Interviewer: The target is an archaeal JAB domain-containing protein, possibly just one domain of it: MRRREVVVNRSVIRSILDYAKACHPKEGILLLKGSLSKNRITVNEVEIPPLAVHGFGFSNFPLHMLPLDFSVVGTAHSHPSGVLRPSITDLNKFYGRIMIIAAYPYRSEENVAVFDREGRLIEYEVVSDV

The starting minibinder is: MTKKEKLDKILAGIGMEKVTKFLAYNPGTPEGREFVKKFFLNALPKFKEGVELVEYLYNDDEDDEDDDLDDGDYEWIRNQYKIRIAFAKSLKQ

In silico complex, binder last:
């Protein structure tokens, strides 16, 4: 099984936390934009999904209705409950290569975790946006 | 066209445009649902092309040190096209 390094720009982490705070107590969802390589997944941008503007949250967001954009490497969503683990329902909605969860109180990287399709915790590195 | 260039074309999404128009239509309304229906029906041939190209590239026996995708990546890309094909076909009924 191939291991890929997950590298996330600092601005992405900040954006995820800020967005989660703005959506609270509702769940927020973001698309993670970046690139794939043989040994690396890079996340350098977030995007508010089109349908989120119309009140769709993660739990009812119809991911199959998105235009195809394979620069989307994964999703981020928030847990107002504070649980920093994916539910089975979250994993059934897995999209892309990684899932980032931000958990209340959304203060710092301690409230952020990255998971694979099986729900396993993935190590990741935060880098400057240079 | 090299294998990498073909992969980049797939990863860029074949013929996916009009995101701004997609945003303009609320799918909770009849108008929004009709826009989404037309969008997917028009894209159906391109989704089928995407599946065929992904299958061709996955089954290529040539060693390619430039291939950045593993089996799981190919499966995921193929499934994104297949899910949308199934959805588009359901809209014809």
């Amino acid at each position: 099984m191939r291991r890929r390094e997950v590298v996330v720009n600092r601005s992405v982490i900040r954006s995820i936390l800020d967005y989660a705070k703005a959506c609270h107590p509702k769940e927020g969802i973001l698309l993670l934009k970046g690139s794939l390589s043989k040994n690396r997944i890079t996340v350098n941008e977030v995007e508010i999904p089109p349908l989120a503007v119309h009140g769709f949250g993660f739990s009812n967001f119809p991911l199959h209705m998105l235009p195809l954009d394979f620069s989307v490497v994964g999703t981020a969503h928030s847990h107002p409950s504070g649980v920093l683990r994916p539910s089975i329902t979250d994993l059934n909605k897995f999209y892309g290569r990684i899932m980032i969860i931000a958990a209340y109180p959304y203060r710092s990287e301690e409230n952020v975790a990255v998971f694979d399709r099986e729900g396993r915790l993935i190590e990741y590195e935060v880098v400057s946006d240079v | 066209m090299t294998k990498k260039e073909k992969l980049d074309k797939i990863l860029a999404g074949i013929g996916m445009e009009k995101v701004t128009k997609f945003l303009a239509y609320n799918p909770g309304t009849p108008e929004g649902r009709e826009f989404v229906k037309k969008f997917f029906l028009n894209a159906l041939p391109k989704f089928k092309e995407g599946v065929e190209l992904v299958e061709y590239l996955y089954n290529d026996d040539e060693d390619d040190e430039d291939d950045d995708l593993d089996d799981g990546d190919y499966e995921w890309i193929r499934n994104q096209y297949k899910i949308r094909i199934a959805f588009a076909k359901s809209l014809k009924q």

Where do they meet?

Designer: Mainly along the target's largely hydrophobic stretch from L63 to F70. On one flank, a binder loop meets target L51, H54 and F56. On the other, binder acids pair with target R4 and R97. All structures and binding changes here are computed predictions rather than observations.

Interviewer: What does the first round, L11W/F40T/W76Q, do?

Designer: It is predicted to be harmful. Originally, binder L11 touches target F70, F40 meets target M65, and W76 lies against target F70, Y95, G96 and R97. The variant cannot be placed reliably, but losing aromatic surface could contribute.

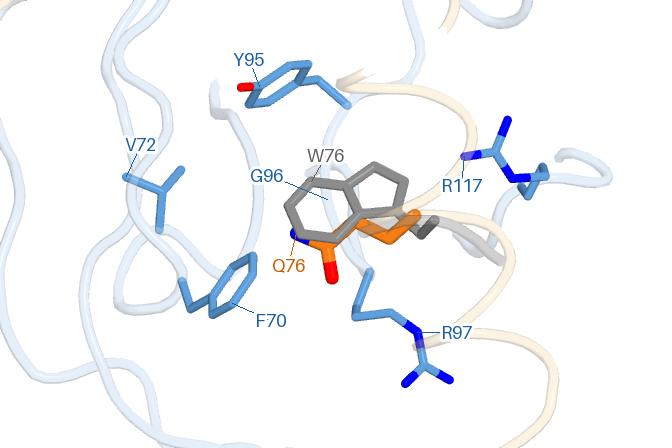
W76Q is shown near target F70, Y95 and R97, with the old side chain gray, the new one orange and target residues blue. Throughout, dashed lines are the polar contacts of just the one model drawn; the description keeps to bonds found in a majority of the models.

Interviewer: And P27L/D73Q?

Designer: Predicted affinity falls. Binder P27 rests against target L51, H54 and F56, while D73 forms salt bridges with target R4 and R97. The new contacts are uncertain, though leucine may loosen the loop and glutamine lacks the complementary charge.

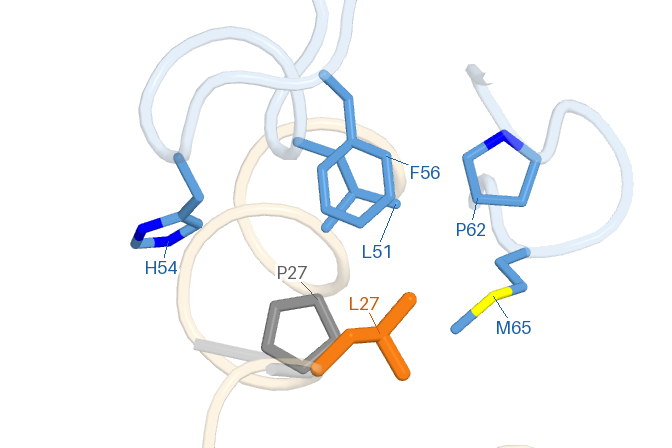
P27L appears beside target L51, H54 and F56.

Interviewer: What about T20M/F87Y?

Designer: This is expected to be a stronger binder and becomes the baseline. Binder T20 has no consistent partner, whereas M20 reaches target P49 and P50, plausibly because a longer, nonpolar side chain suits proline rings. Y87 keeps target H64 but loses M65. Elsewhere, binder D70 gains a salt bridge to target R97, which W76 stops touching. Neither mutation can be credited alone.

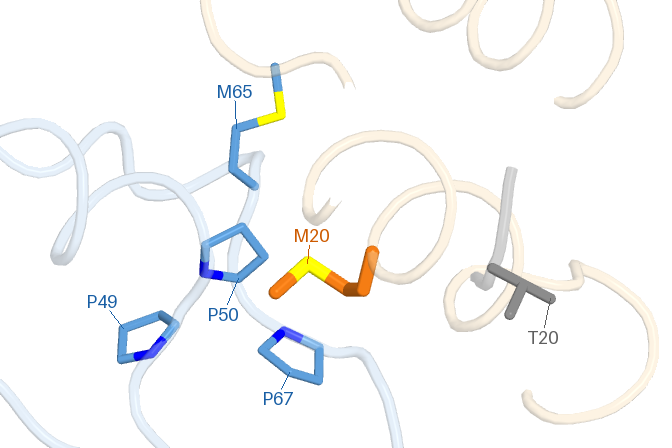
T20M is shown with target P49, P50 and P67.

Interviewer: How does I14V/G72I fare on that baseline?

Designer: It is predicted to bind much more weakly. Binder I14 only grazes target L68, as G72 does target R117. Those marginal contacts don't explain the drop, and the variant's placement is unclear.

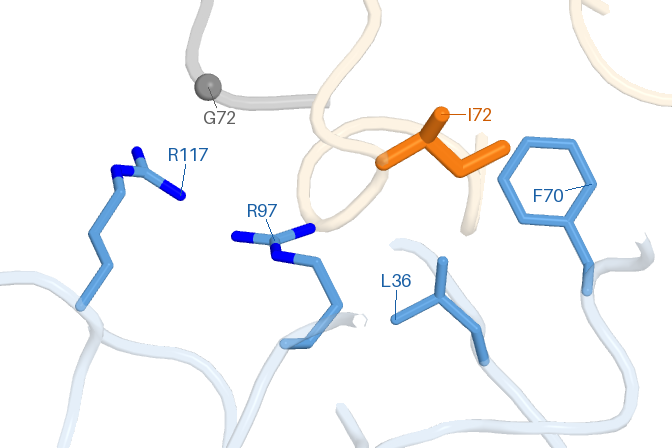
G72I appears near target R97 and R117.

Interviewer: And K4F/L11I?

Designer: Predicted affinity falls sharply. In the baseline, binder K4 and L11 both lean on target F70, with L11 also reaching L68. No dependable arrangement emerges afterward. Isoleucine's branching near the backbone might fit this helix poorly, or phenylalanine might crowd the site.

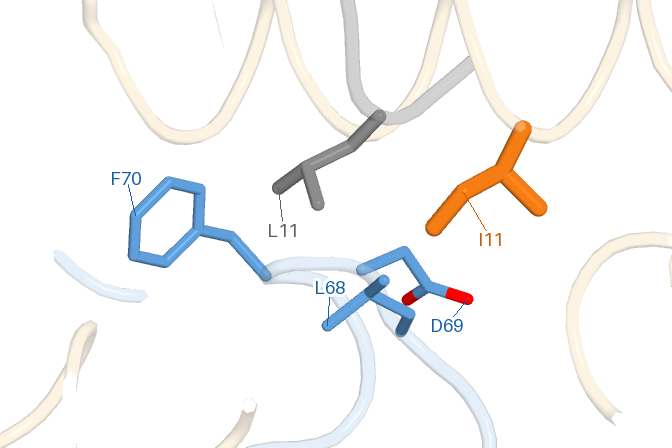
L11I is drawn with target L68, D69 and F70.

Interviewer: What happens with G72A/Y81R/Y87A?

Designer: The combination is predicted to be very damaging. Beforehand, binder Y81 covers target L68, Y87 meets target H64, and G72 skims target R117. The new geometry is unresolved, but putting charge beside a leucine and removing a ring could both be costly.

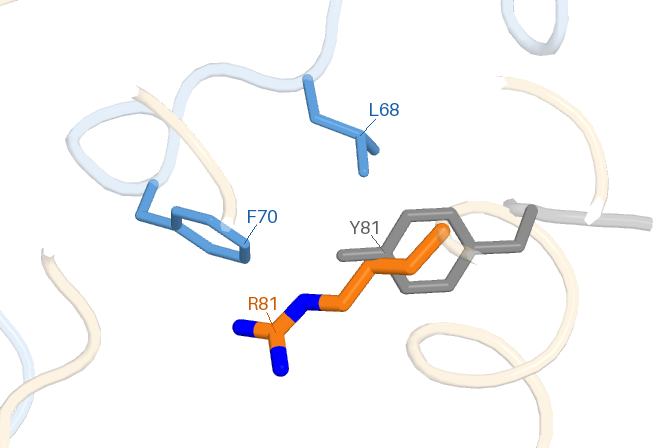
Y81R is shown beside target L68 and F70.

Interviewer: And L69W/D73S?

Designer: That is expected to be a far weaker binder, with no trustworthy placement. Tryptophan may be too bulky where binder L69 meets target F70, and serine cannot reproduce D73's salt bridges to target R4 and R97.

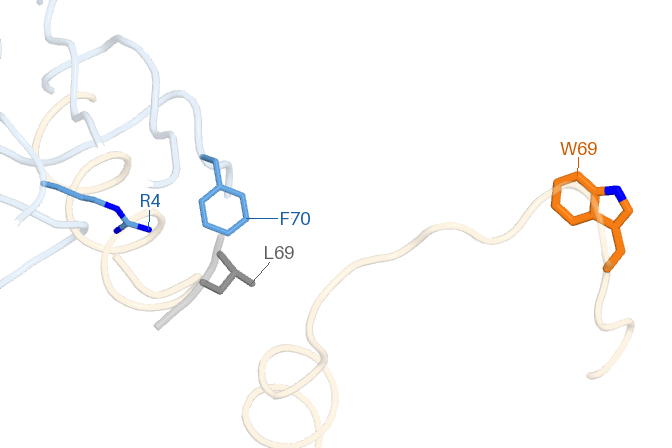
L69W appears with target R4 and F70.

Interviewer: What about L11I/F47E?

Designer: It is predicted to be very harmful. Binder L11 sits against target L68 and F70, and F47 brushes L68. Their replacements' contacts are unknown, though glutamate could bury a charge. L11I again has a companion mutation, so its own effect stays uncertain.

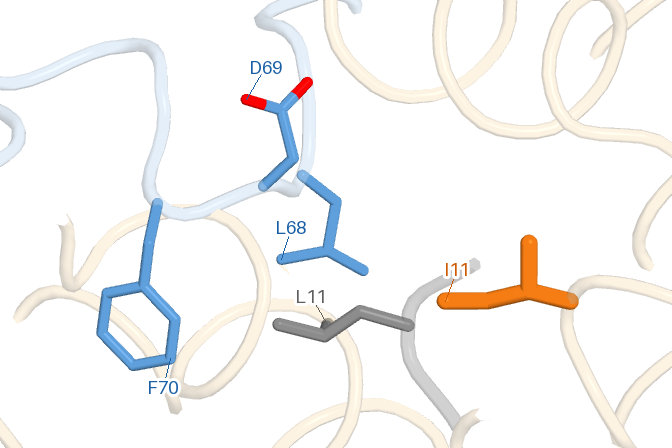
L11I is shown near target L68 and F70.

Interviewer: How does V36F/F40I/I77L compare?

Designer: Predicted affinity falls steeply. Binder V36 and F40 share target M65, F40 also meets H64, and I77 touches target F70. The variant has no clear binding mode. Since all the replacements remain hydrophobic, shape probably matters here.

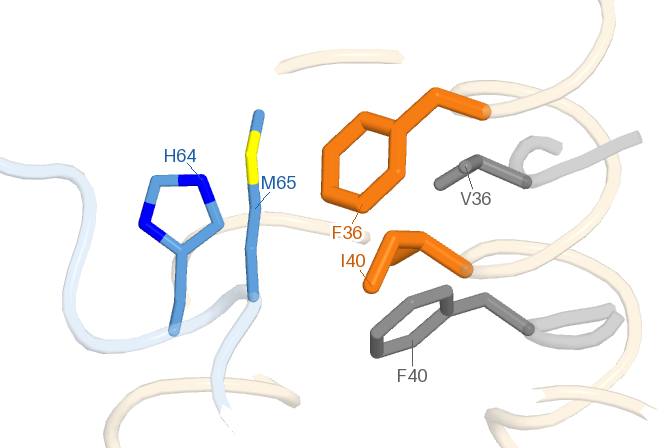
V36F/F40I is drawn beside target H64 and M65.

Interviewer: And P27A/D70F?

Designer: This is predicted to bind far more weakly. In the baseline, binder P27 touches target H54 and D70 pairs with target R97. Phenylalanine cannot supply that salt bridge, a possible cause, although the resulting structure is uncertain.

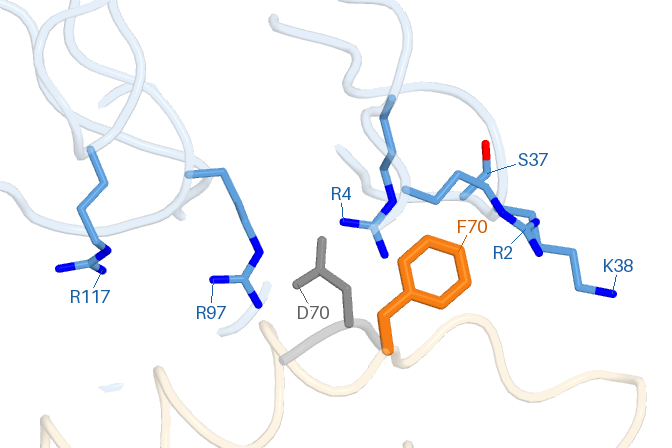
D70F appears among target R2, R4 and R97.

Interviewer: What does D8K/M20P/V36T do?

Designer: It is predicted to be damaging. Binder K8 and T36 retain target F70 and M65 respectively. P20 keeps target P50 but loses P49, and binder D70's salt bridge to target R97 disappears. Proline may also distort the second helix.

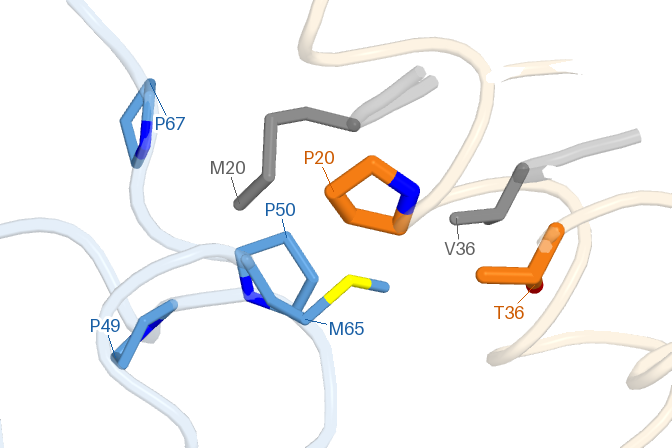
M20P/V36T is shown with target P49, P50 and M65.

Interviewer: And I14E/F40V?

Designer: It is expected to be a weaker binder, and its position on the target is unsettled. Glutamate introduces charge where binder I14 grazes target L68, while valine may be too short to replace F40 against target H64 and M65.

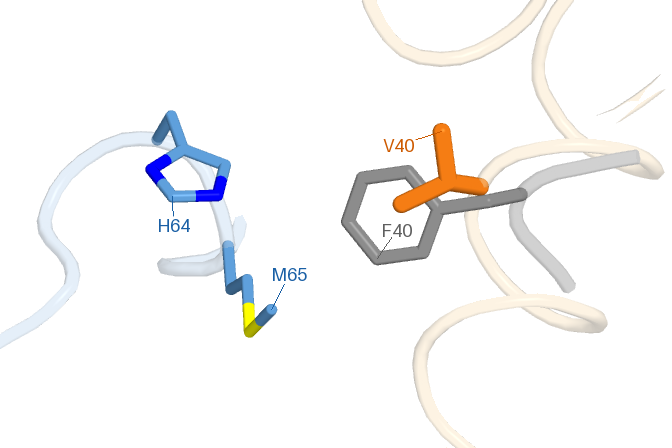
F40V appears beside target H64 and M65.

Interviewer: What about D70Y/W76Y/R84W?

Designer: Predicted affinity falls a long way. Binder D70 pairs with target R97, and W76 covers target Y95 and G96. Binder R84 lies along target H64 and L68, hydrogen bonding to L66's backbone. New contacts can't be assigned, but lost charges and altered ring sizes could disrupt this face.

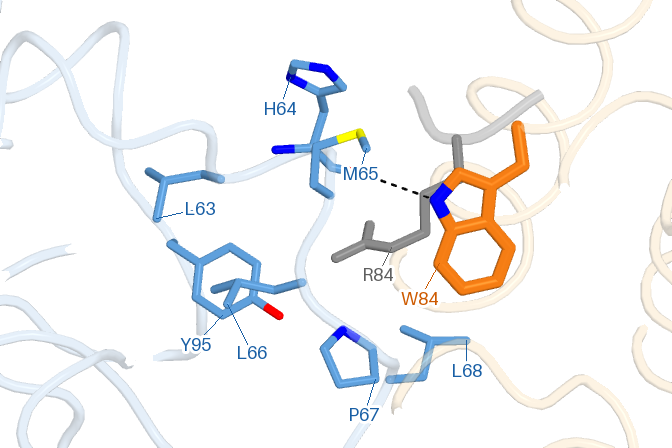
R84W is drawn near target H64, L66 and L68.

Interviewer: How does D8E/G28L/Y81L fare?

Designer: It is predicted to bind much more tightly and becomes the baseline. Binder G28 has no lasting contact, but L28 reaches target L51 and F56, plausibly burying more hydrophobic surface. E8 retains target F70, and L81 retains target L68. Binder K4 also gains a hydrogen bond to target L36's backbone, while binder I83 loses target L63 and H64. The mutations' contributions can't be separated.

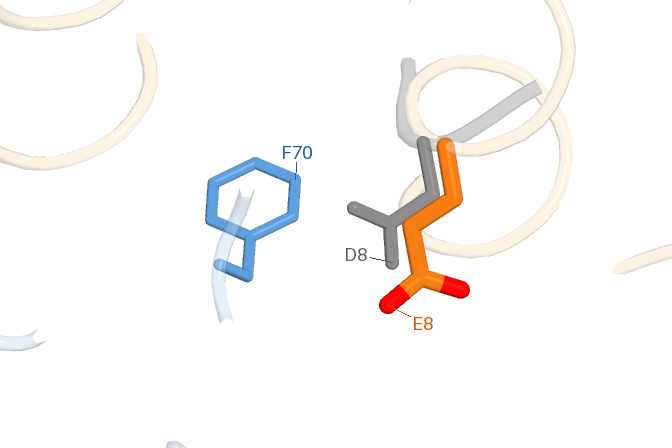
D8E is shown next to target F70.

Interviewer: And N59E/R84K?

Designer: The pair is predicted to be advantageous and is carried forward. Binder position 59 has no regular target partner either way. K84 keeps arginine's contacts with target H64 and L68 and its hydrogen bond to L66's backbone, but drops those to L63, H64 and Y95. Binder L23 and N26 gain backbone hydrogen bonds to target H54, while binder P27 leaves H54 and L28 leaves target F56. The benefit may come from this wider adjustment.

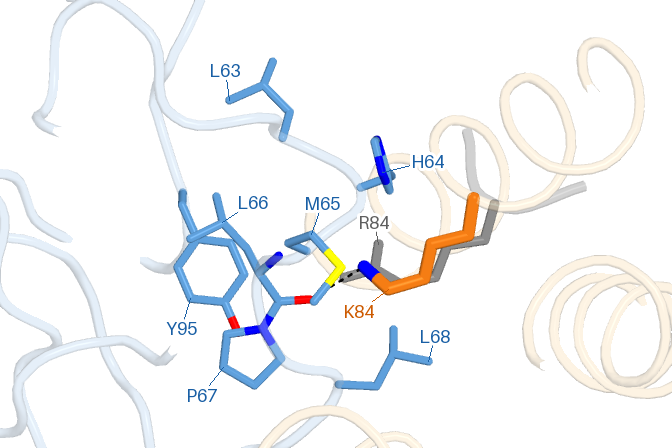
R84K appears with target H64, L66, L68 and Y95.

Interviewer: What happens with M16S/Q80L?

Designer: It is predicted to be highly damaging. Binder M16 touches target L68, whereas S16 has no stable partner. L80 keeps Q80's contact with target Y95 and adds L68, but the backbone hydrogen bonds to target H54 vanish. The added hydrophobic contact apparently cannot offset the losses.

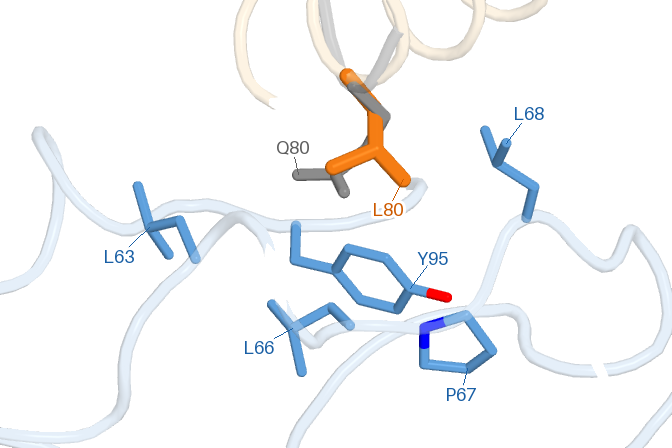
Q80L is shown near target L68 and Y95.

Interviewer: Which design comes out best overall?

Designer: The one carrying D8E/T20M/G28L/N59E/Y81L/R84K/F87Y, which is predicted to bind much more tightly than the start, with a confidently modelled interface: MTKKEKLEKILAGIGMEKVMKFLAYNPLTPEGREFVKKFFLNALPKFKEGVELVEYLYEDDEDDEDDDLDDGDYEWIRNQLKIKIAYAKSLKQ

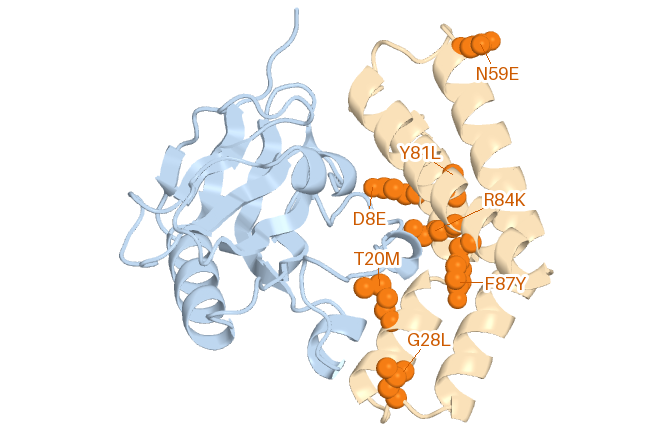
The final complex shows the target in pale blue and the binder in pale orange, with side chains that differ from the start as orange spheres.

Interviewer: So what does this target want from a binder?

Designer: The predictions favor closely fitted hydrophobic side chains: binder L11, M16 and L81 around target L68, binder L69, W76 and I77 around target F70, and aromatic F40 and Y87 beside target H64. They also favor nonpolar reach at binder positions 20 and 28, which end up against target P50 and P67, and H54, respectively.

Among polar contacts, they favor acids at binder 70 and 73 facing target R4 and R97, a slender hydrogen bond donor at 84 for target L66's backbone, and backbone bonding to target H54. They argue against removing those acids, shrinking F40 or W76, adding charge at binder 14, 47 or 81, putting proline at 20, or treating hydrophobic residues as interchangeable. Because every round combines mutations, each single-position preference remains an inference.